The target is a DUF3227 domain-containing protein from a Candidatus Bathyarchaeota archaeon.

Target sequence: MTETEKLFNNILIEAIDEGLLILSESGREVVYSHLHNYYGLKKEDIPKNLATFLNCIRKIFGSGAFVIEKAIIKTLYKKLD

Starting antibody Fv, with the heavy and light chains each numbered sequentially: VH: QVQLVQSGAEVKKPGSSVKVSCKASGGSISNDAISWVRQAPGQGLEWMGWIFINSGFANYAQKFQGRVIITADESSNTAYMELNSLKSEDTAVYYCAKIKFEDDEGDLDGYTAWIDIWGQGTMVTVSS VL: DIVLTQTPLSLPVSLGDQASISCRSSQSLQYSSGINYLHWYLQKPGQSPKLLIYKASDRFSGVPDRFSGSGSGTDFTLKISRVEAEDLGVYFCSQLIDLKPITFGAGTKLELK

The two are predicted to dock like this:
Amino acid sequence: MTETEKLFNNILIEAIDEGLLILSESGREVVYSHLHNYYGLKKEDIPKNLATFLNCIRKIFGSGAFVIEKAIIKTLYKKLD
Amino acid sequence: QVQLVQSGAEVKKPGSSVKVSCKASGGSISNDAISWVRQAPGQGLEWMGWIFINSGFANYAQKFQGRVIITADESSNTAYMELNSLKSEDTAVYYCAKIKFEDDEGDLDGYTAWIDIWGQGTMVTVSS
Amino acid sequence: DIVLTQTPLSLPVSLGDQASISCRSSQSLQYSSGINYLHWYLQKPGQSPKLLIYKASDRFSGVPDRFSGSGSGTDFTLKISRVEAEDLGVYFCSQLIDLKPITFGAGTKLELK
């Protein structure tokens, strides 16, 4: 993994972490627990398994999942600016 | 169009519990969030909490935290609200309501959410 | 929680009158996109609430154009250009921003003089 890839992955994890706070801290932890329990993934695994993470969000929130996705994308663009 | 049909009226004694059901017809609610809202006689609307049906992820208003339990049975297309330790102040009509989420395409954070369908309401009377 | 303050709480009218109802939010309901997450509901006597206006100004399907919503940020207004008998009831403003608790205004009762 290149240094550029490591930097991007860290920024993506930060954006996910901050974006999930629209659920509160307890809601964010439920999401990470669900990801681990049903998909075997930890937060650090998300950059290499982004499609699986997004599927997890869509399973939890159904038609409301894009609210979470947009919060993450907005935070990510802010950090990459 | 989805319709929400609630269980019938209930008369309860103080200190008891009530469990109100909300069954969807005309479509699945498994991909949706259901909110519970109550209205005391002559009063306004008070949000109690919501649940995402598919996952059982629930969130509660602070006032009701510890007294309300919102659950769902995805297979029966039904949501439930249980209110414990009833007091006379809990006499109200209890509504279930479906949340609509709408994506504002092309906008990074553009969306809206609102209640689009209400159940008929369930009167719960708490009296000694 | 976001507090919504409605004025007036009671609005006596004659049929054909113009009516105006205010809703003030304790914090901005305008997202960075410019969308205002303020909605209006009408509850007729003996009925469940029904959506009237969403996103501050968009009429829901089937809502007559005599209803209009306006405002942004913290101050919002619902107007009825010509009140009809079917418009009588209680009007609520409501907000649902992010995945935070939903809150409602106390309601404005539109009633005949």

All structures and outcomes here are computed from models of the binding interface, and none is measured.

## Round 1

With heavy F101Y/L108D/G110T, predicted affinity decreases. Heavy Y101 covers the same target residues as the phenylalanine (S63, G64, F66 and V67), and heavy T110 keeps the backbone hydrogen bond to target K70. Heavy D108 trades leucine's packing against target Y77 for a hydrogen bond.

Nearby, heavy D109 loses its salt bridge to target K74, and heavy D104 its backbone hydrogen bond to target K70. Those losses may explain the drop, though no single edit can be blamed. The starting design remains the current lead.

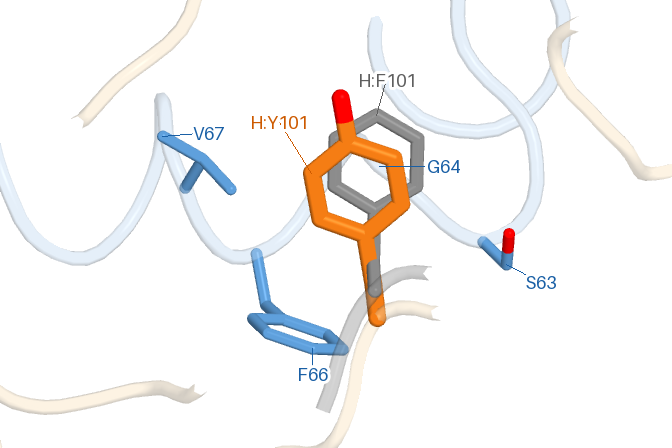
Heavy F101Y beside target S63, G64, F66 and V67, with the old side chain gray, the new one orange and target residues blue. Dashes in these pictures mark polar contacts in a single prediction; some don't hold up in repeat predictions, and the text doesn't count them.

## Round 2

Heavy F57W/F101Y/D103Q is less likely to bind, by the model, and has no reliable pose from which to read new contacts. In the current lead, heavy F57 lies against target G27, V30, I60 and F61, where tryptophan may be too bulky. Heavy D103 forms a salt bridge with target K70 that neutral glutamine cannot reproduce. Either change could contribute, and all three edits are dropped.

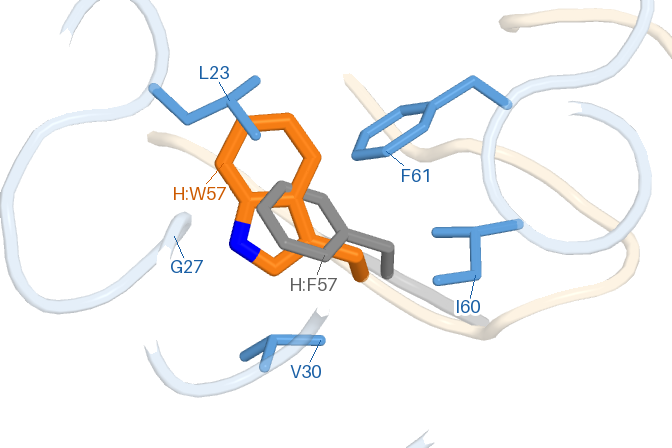
Heavy F57W with target L23, G27, V30, I60 and F61.

## Round 3

Heavy K100R leaves predicted affinity essentially unchanged. This CDR-H3 position makes no consistent contact with the target as lysine or arginine, and the swap preserves the positive charge. The current lead keeps its lysine.

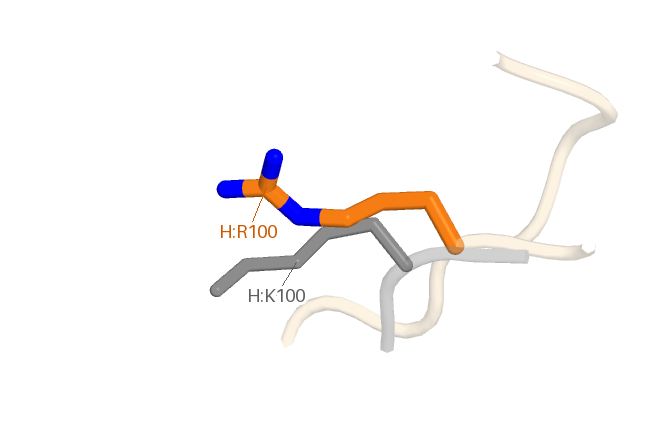
Heavy K100R, with no target residue near enough to show.

## Round 4

For heavy F52D/D104E, predicted affinity decreases sharply, and the model cannot place the antibody with confidence. Heavy F52 normally rests against target F61, so aspartate replaces an aromatic partner with a charge that is costly to bury. That seems the likelier problem, since heavy D104 reaches target K70 through a backbone hydrogen bond that glutamate could also make. The edits are not tested separately, and neither is kept.

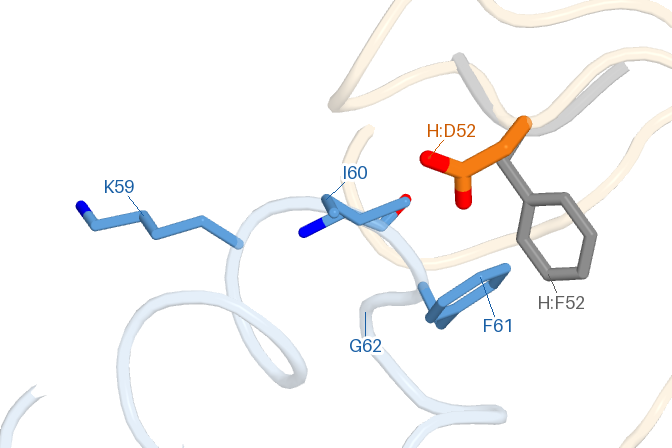
Heavy F52D laid onto the earlier design's pose, with target K59, I60, F61 and G62.

## Round 5

Heavy L108D with light I102A makes the antibody less likely to bind, by the model. Heavy D108 both touches and hydrogen-bonds to target Y77, while light position 102 has no lasting target contact before or after. Light L99 shifts from target L23 toward V67, and heavy N31 loses its packing on target G62.

As in round 1, the salt bridge from heavy D109 to target K74 disappears. The repeat suggests that a second aspartate next door disturbs that pairing, although L108D is never tested alone. Both edits are discarded.

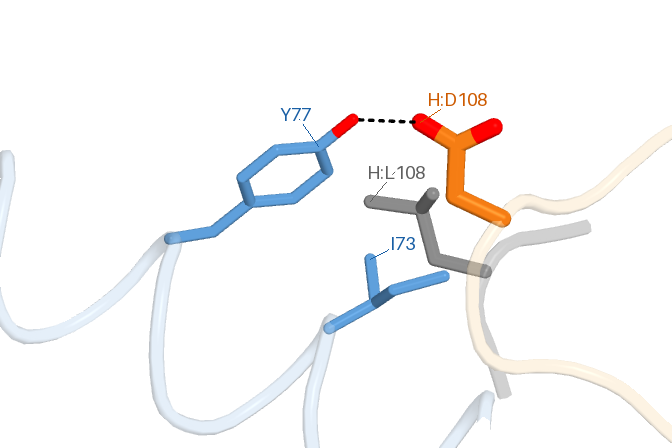
Heavy L108D beside target I73 and Y77.

## Round 6

Heavy L108I is about as likely to bind as the current lead, by the model. Isoleucine keeps the contact with target Y77 and adds target I73, while light L99 picks up target V67. This helical patch appears to accept either aliphatic side chain, but the added contacts bring no clear gain, so leucine stays.

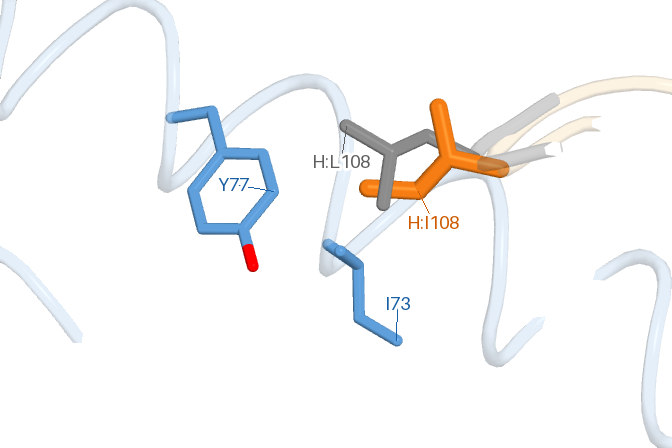
Heavy L108I beside target I73 and Y77.

## Round 7

Predicted affinity holds steady with heavy E102M. Glutamate and methionine both only graze target F66, which probably explains why removing the charge matters so little. Heavy L108 gains a contact with target K74, but the edit is not carried forward.

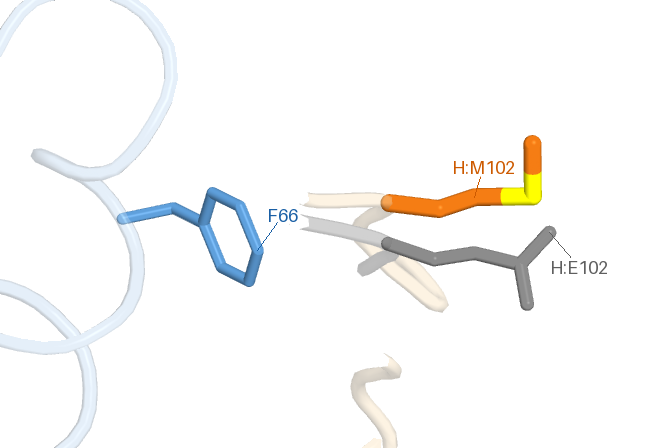
Heavy E102M near target F66.

## Round 8

Heavy N31D with light N36S produces no real change in predicted affinity. Heavy N31 sits against target G62 and hydrogen-bonds to target S63 through backbone atoms. The similarly sized aspartate preserves this arrangement, adding packing and a side-chain hydrogen bond to the backbone of target S63. Light position 36 has no consistent target contact either way. The current lead stands.

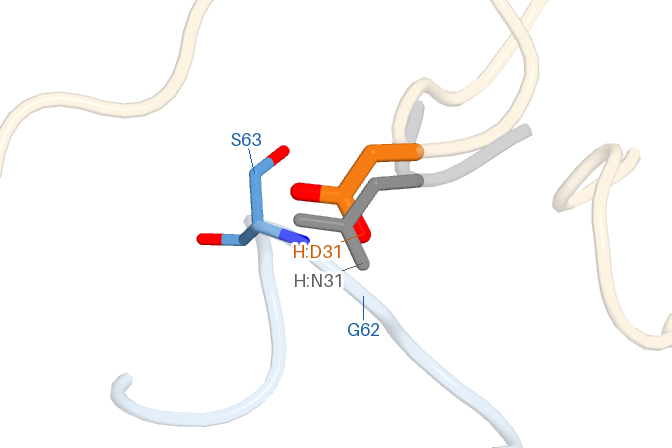
Heavy N31D beside target G62 and S63.

## Round 9

With heavy F57T/G110A, predicted affinity decreases, and no dependable pose emerges. Threonine is short and partly polar, so it may cover too little of target V30, I60 and F61. Alanine could also constrain the loop where heavy G110 makes its backbone hydrogen bond to target K70. Both explanations are tentative, and the pair is dropped.

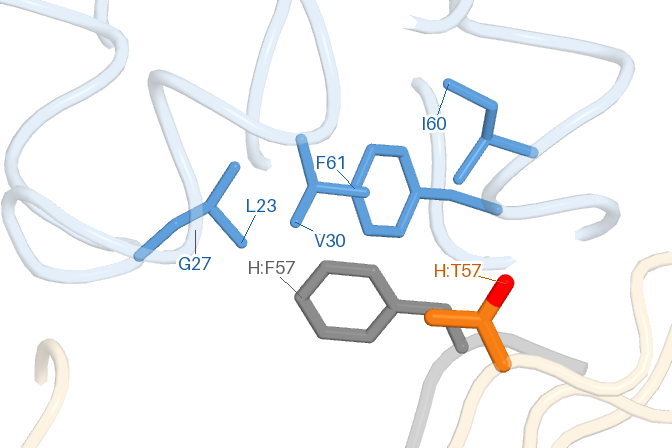
Heavy F57T laid onto the earlier design's pose, with target L23, G27, V30, I60 and F61.

## Round 10

Heavy E105D/W114Y with light D98G is more likely to bind, by the model. Light D98 had been pressed against hydrophobic target I22, whereas glycine only brushes target I22 and V67. Heavy position 105 goes from no consistent contact to a faint one with target K70, and heavy 114 engages the target in neither form.

Removing a carboxylate from a nonpolar surface could help, as could greater flexibility in CDR-L3, but the contacts do not show which edit matters. All three enter the current lead.

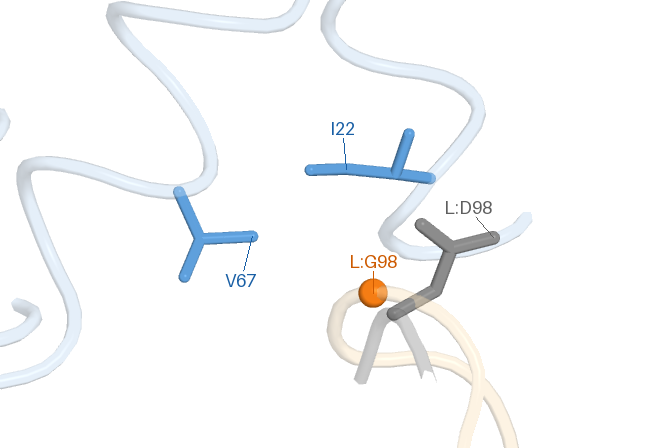
Light D98G near target I22 and V67.

## Round 11

Heavy F57L/D103W/L108N is much less likely to bind, by the model, and its pose is too uncertain to interpret. In the current lead, heavy F57 contacts target V30, V31, I60 and F61, heavy D103 pairs with target K70, and heavy L108 lies along target I73, K74 and Y77.

Leucine keeps heavy 57 hydrophobic, but tryptophan cannot form the salt bridge, and asparagine is a polar substitute at heavy 108. Disturbing several sites together leaves the cause unresolved. None of the edits is adopted here.

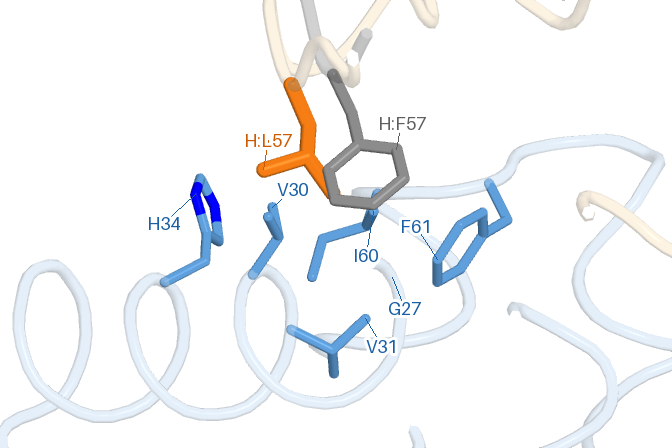
Heavy F57L with target G27, V30, V31, H34, I60 and F61.

## Round 12

With heavy F57L and light L96M, predicted affinity increases substantially. Heavy L57 retains target V30, V31, I60 and F61 and also reaches target H34. Its neighbors engage too: heavy W50 meets target L23, and heavy N59 packs against and hydrogen-bonds to target S26. Light L99 loses target I68.

Leucine may fit between these target helices better than a flat ring, letting CDR-H2 settle closer. Light 96 makes no steady contact as either residue, though an indirect contribution remains possible. The result also suggests that the other edits drove the loss in round 11. Both edits join the current lead.

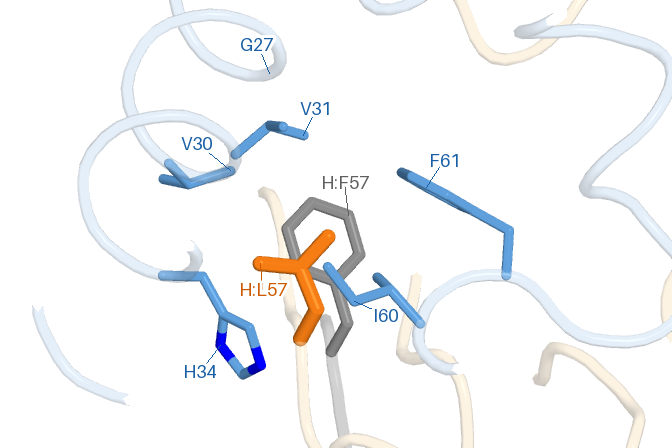
Heavy F57L with target G27, V30, V31, H34, I60 and F61.

## Round 13

Heavy F52N/D107G/Y111A brings a large decrease in predicted affinity. Heavy N52 touches target I60 and F61 and hydrogen-bonds to the latter's backbone. Heavy G107 keeps the backbone hydrogen bond to target K70, and heavy A111 still touches target F66 and V67.

However, two aromatic rings are gone, and smaller side chains can touch the same residues while burying much less surface. Although light L99 regains target I68, heavy W50 and N59 lose their contacts with target L23 and S26. Poorer hydrophobic packing is a plausible cause, and the set is rejected.

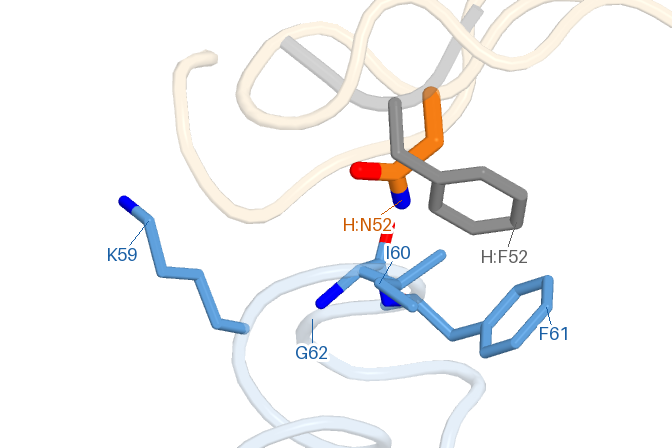
Heavy F52N beside target K59, I60, F61 and G62.

## Round 14

Heavy D109M alone decreases predicted affinity. Methionine lies against target K74 but cannot replace aspartate's salt bridge, and heavy L108 also loses contact with that lysine. This single edit supports a preference for negative charge here, consistent with rounds 1 and 5. Aspartate stays.

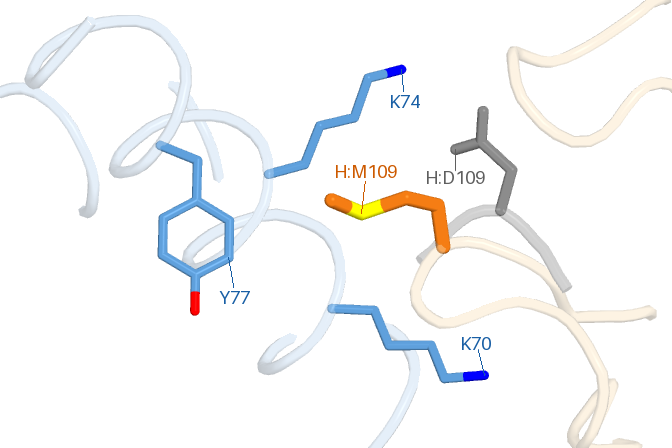
Heavy D109M with target K70, K74 and Y77.

## Round 15

Light Y31N makes the antibody more likely to bind, by the model. Neither residue has a consistent target contact at this CDR-L1 position. Elsewhere, heavy N59 gains a hydrogen bond to the backbone of target G27, and heavy N31 loses packing against target S63. The effect is probably indirect, and the contacts do not reveal how it arises. The edit becomes part of the current lead.

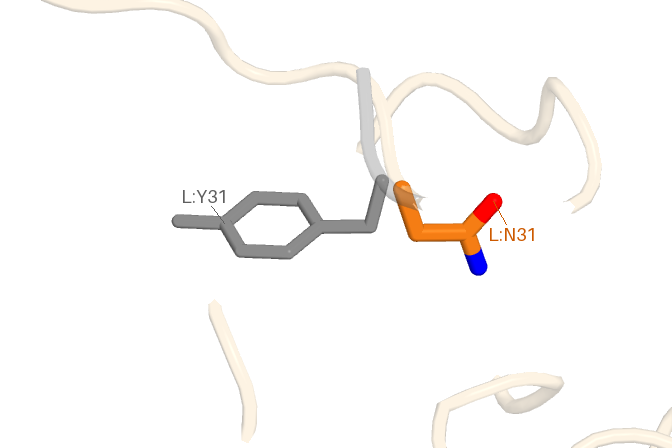
Light Y31N, with no target residue near enough to show.

## Round 16

Under heavy N31E/G110P, predicted affinity decreases steeply. Heavy E31 keeps the backbone hydrogen bonds with target S63 but no longer packs against target G62. Heavy P110 touches target I22 and loses glycine's backbone hydrogen bond to target K70.

Proline restricts the backbone and has no amide hydrogen, so it could well distort this stretch of CDR-H3. The longer glutamate may share the blame, and neither edit is retained.

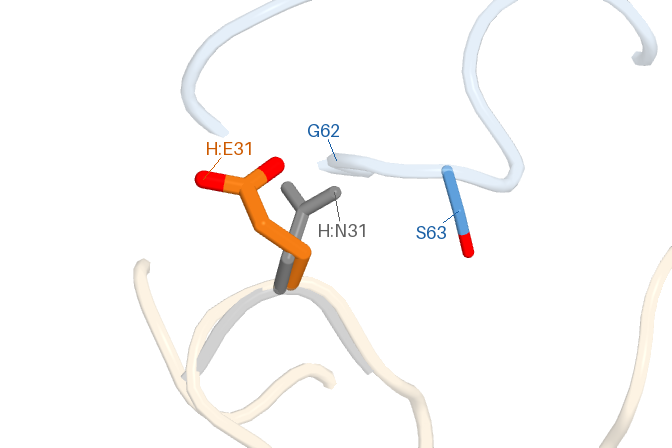
Heavy N31E beside target G62 and S63.

## Round 17

Light K100L leaves the antibody roughly as likely to bind, by the model. Both residues pack against target I22 and form a backbone-to-backbone hydrogen bond with it, while leucine also touches target S24. A mainly backbone-driven interaction would explain the tolerance. Lysine remains in the current lead.

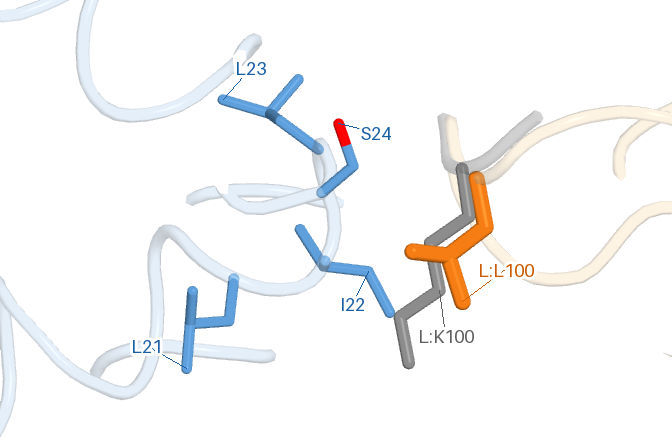
Light K100L with target L21, I22, L23 and S24.

## Round 18

With light I97N/L99P, the antibody is far less likely to bind, by the model. Light position 97 loses its faint contact with target I22. Light P99 touches target I22 and L23, but gives up leucine's packing on target F61 and its backbone hydrogen bond to target I22, plausibly because proline cannot donate one.

Heavy L108 gains target K70, while heavy L57 loses target V31 and H34 and heavy N59 loses its hydrogen bond to target S26. The disturbance thus appears to spread across both chains. Both edits are dropped.

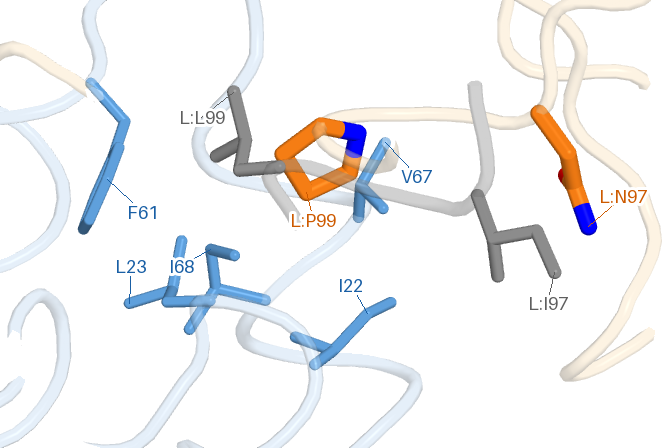
Light I97N/L99P with target I22, L23, F61, V67 and I68.

## The resulting design

The best design is the current lead from round 15, carrying heavy F57L/E105D/W114Y and light Y31N/L96M/D98G. Its predicted affinity is much higher than the starting design's, and its interface is modelled with confidence.

Final sequence: VH: QVQLVQSGAEVKKPGSSVKVSCKASGGSISNDAISWVRQAPGQGLEWMGWIFINSGLANYAQKFQGRVIITADESSNTAYMELNSLKSEDTAVYYCAKIKFEDDDGDLDGYTAYIDIWGQGTMVTVSS VL: DIVLTQTPLSLPVSLGDQASISCRSSQSLQNSSGINYLHWYLQKPGQSPKLLIYKASDRFSGVPDRFSGSGSGTDFTLKISRVEAEDLGVYFCSQMIGLKPITFGAGTKLELK

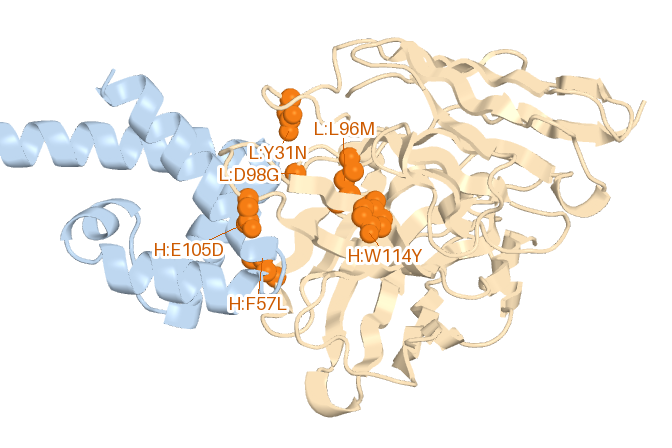
The whole final complex, with the target pale blue, the antibody pale orange and side chains that differ from the start as orange spheres.

## What the target wants

The predictions favor hydrophobic coverage around target F61. Heavy F52 and light L99 meet that ring, while leucine at heavy 57 also spans target V30, V31, H34 and I60. Heavy W50 and N59 extend the interface to target L23, S26 and G27. Around target F66 and V67, the favored design keeps aromatic heavy F101 and Y111.

Along the same target helix, the predictions favor aspartates at heavy 103 and 109 opposite target K70 and K74, with the clearest evidence for 109. Heavy 108 suits leucine or isoleucine against target I73 and Y77.

Backbone hydrogen bonds complete the modelled interface: heavy 31 (asparagine or aspartate) to target S63, heavy G110 to target K70, and light 99 and 100 to target I22, with glycine beside them at light 98. The predictions argue against proline at heavy 110 or light 99, small polar residues at heavy 52, 57 or 108, and removal of either salt bridge, although most of these warnings come from combined edits.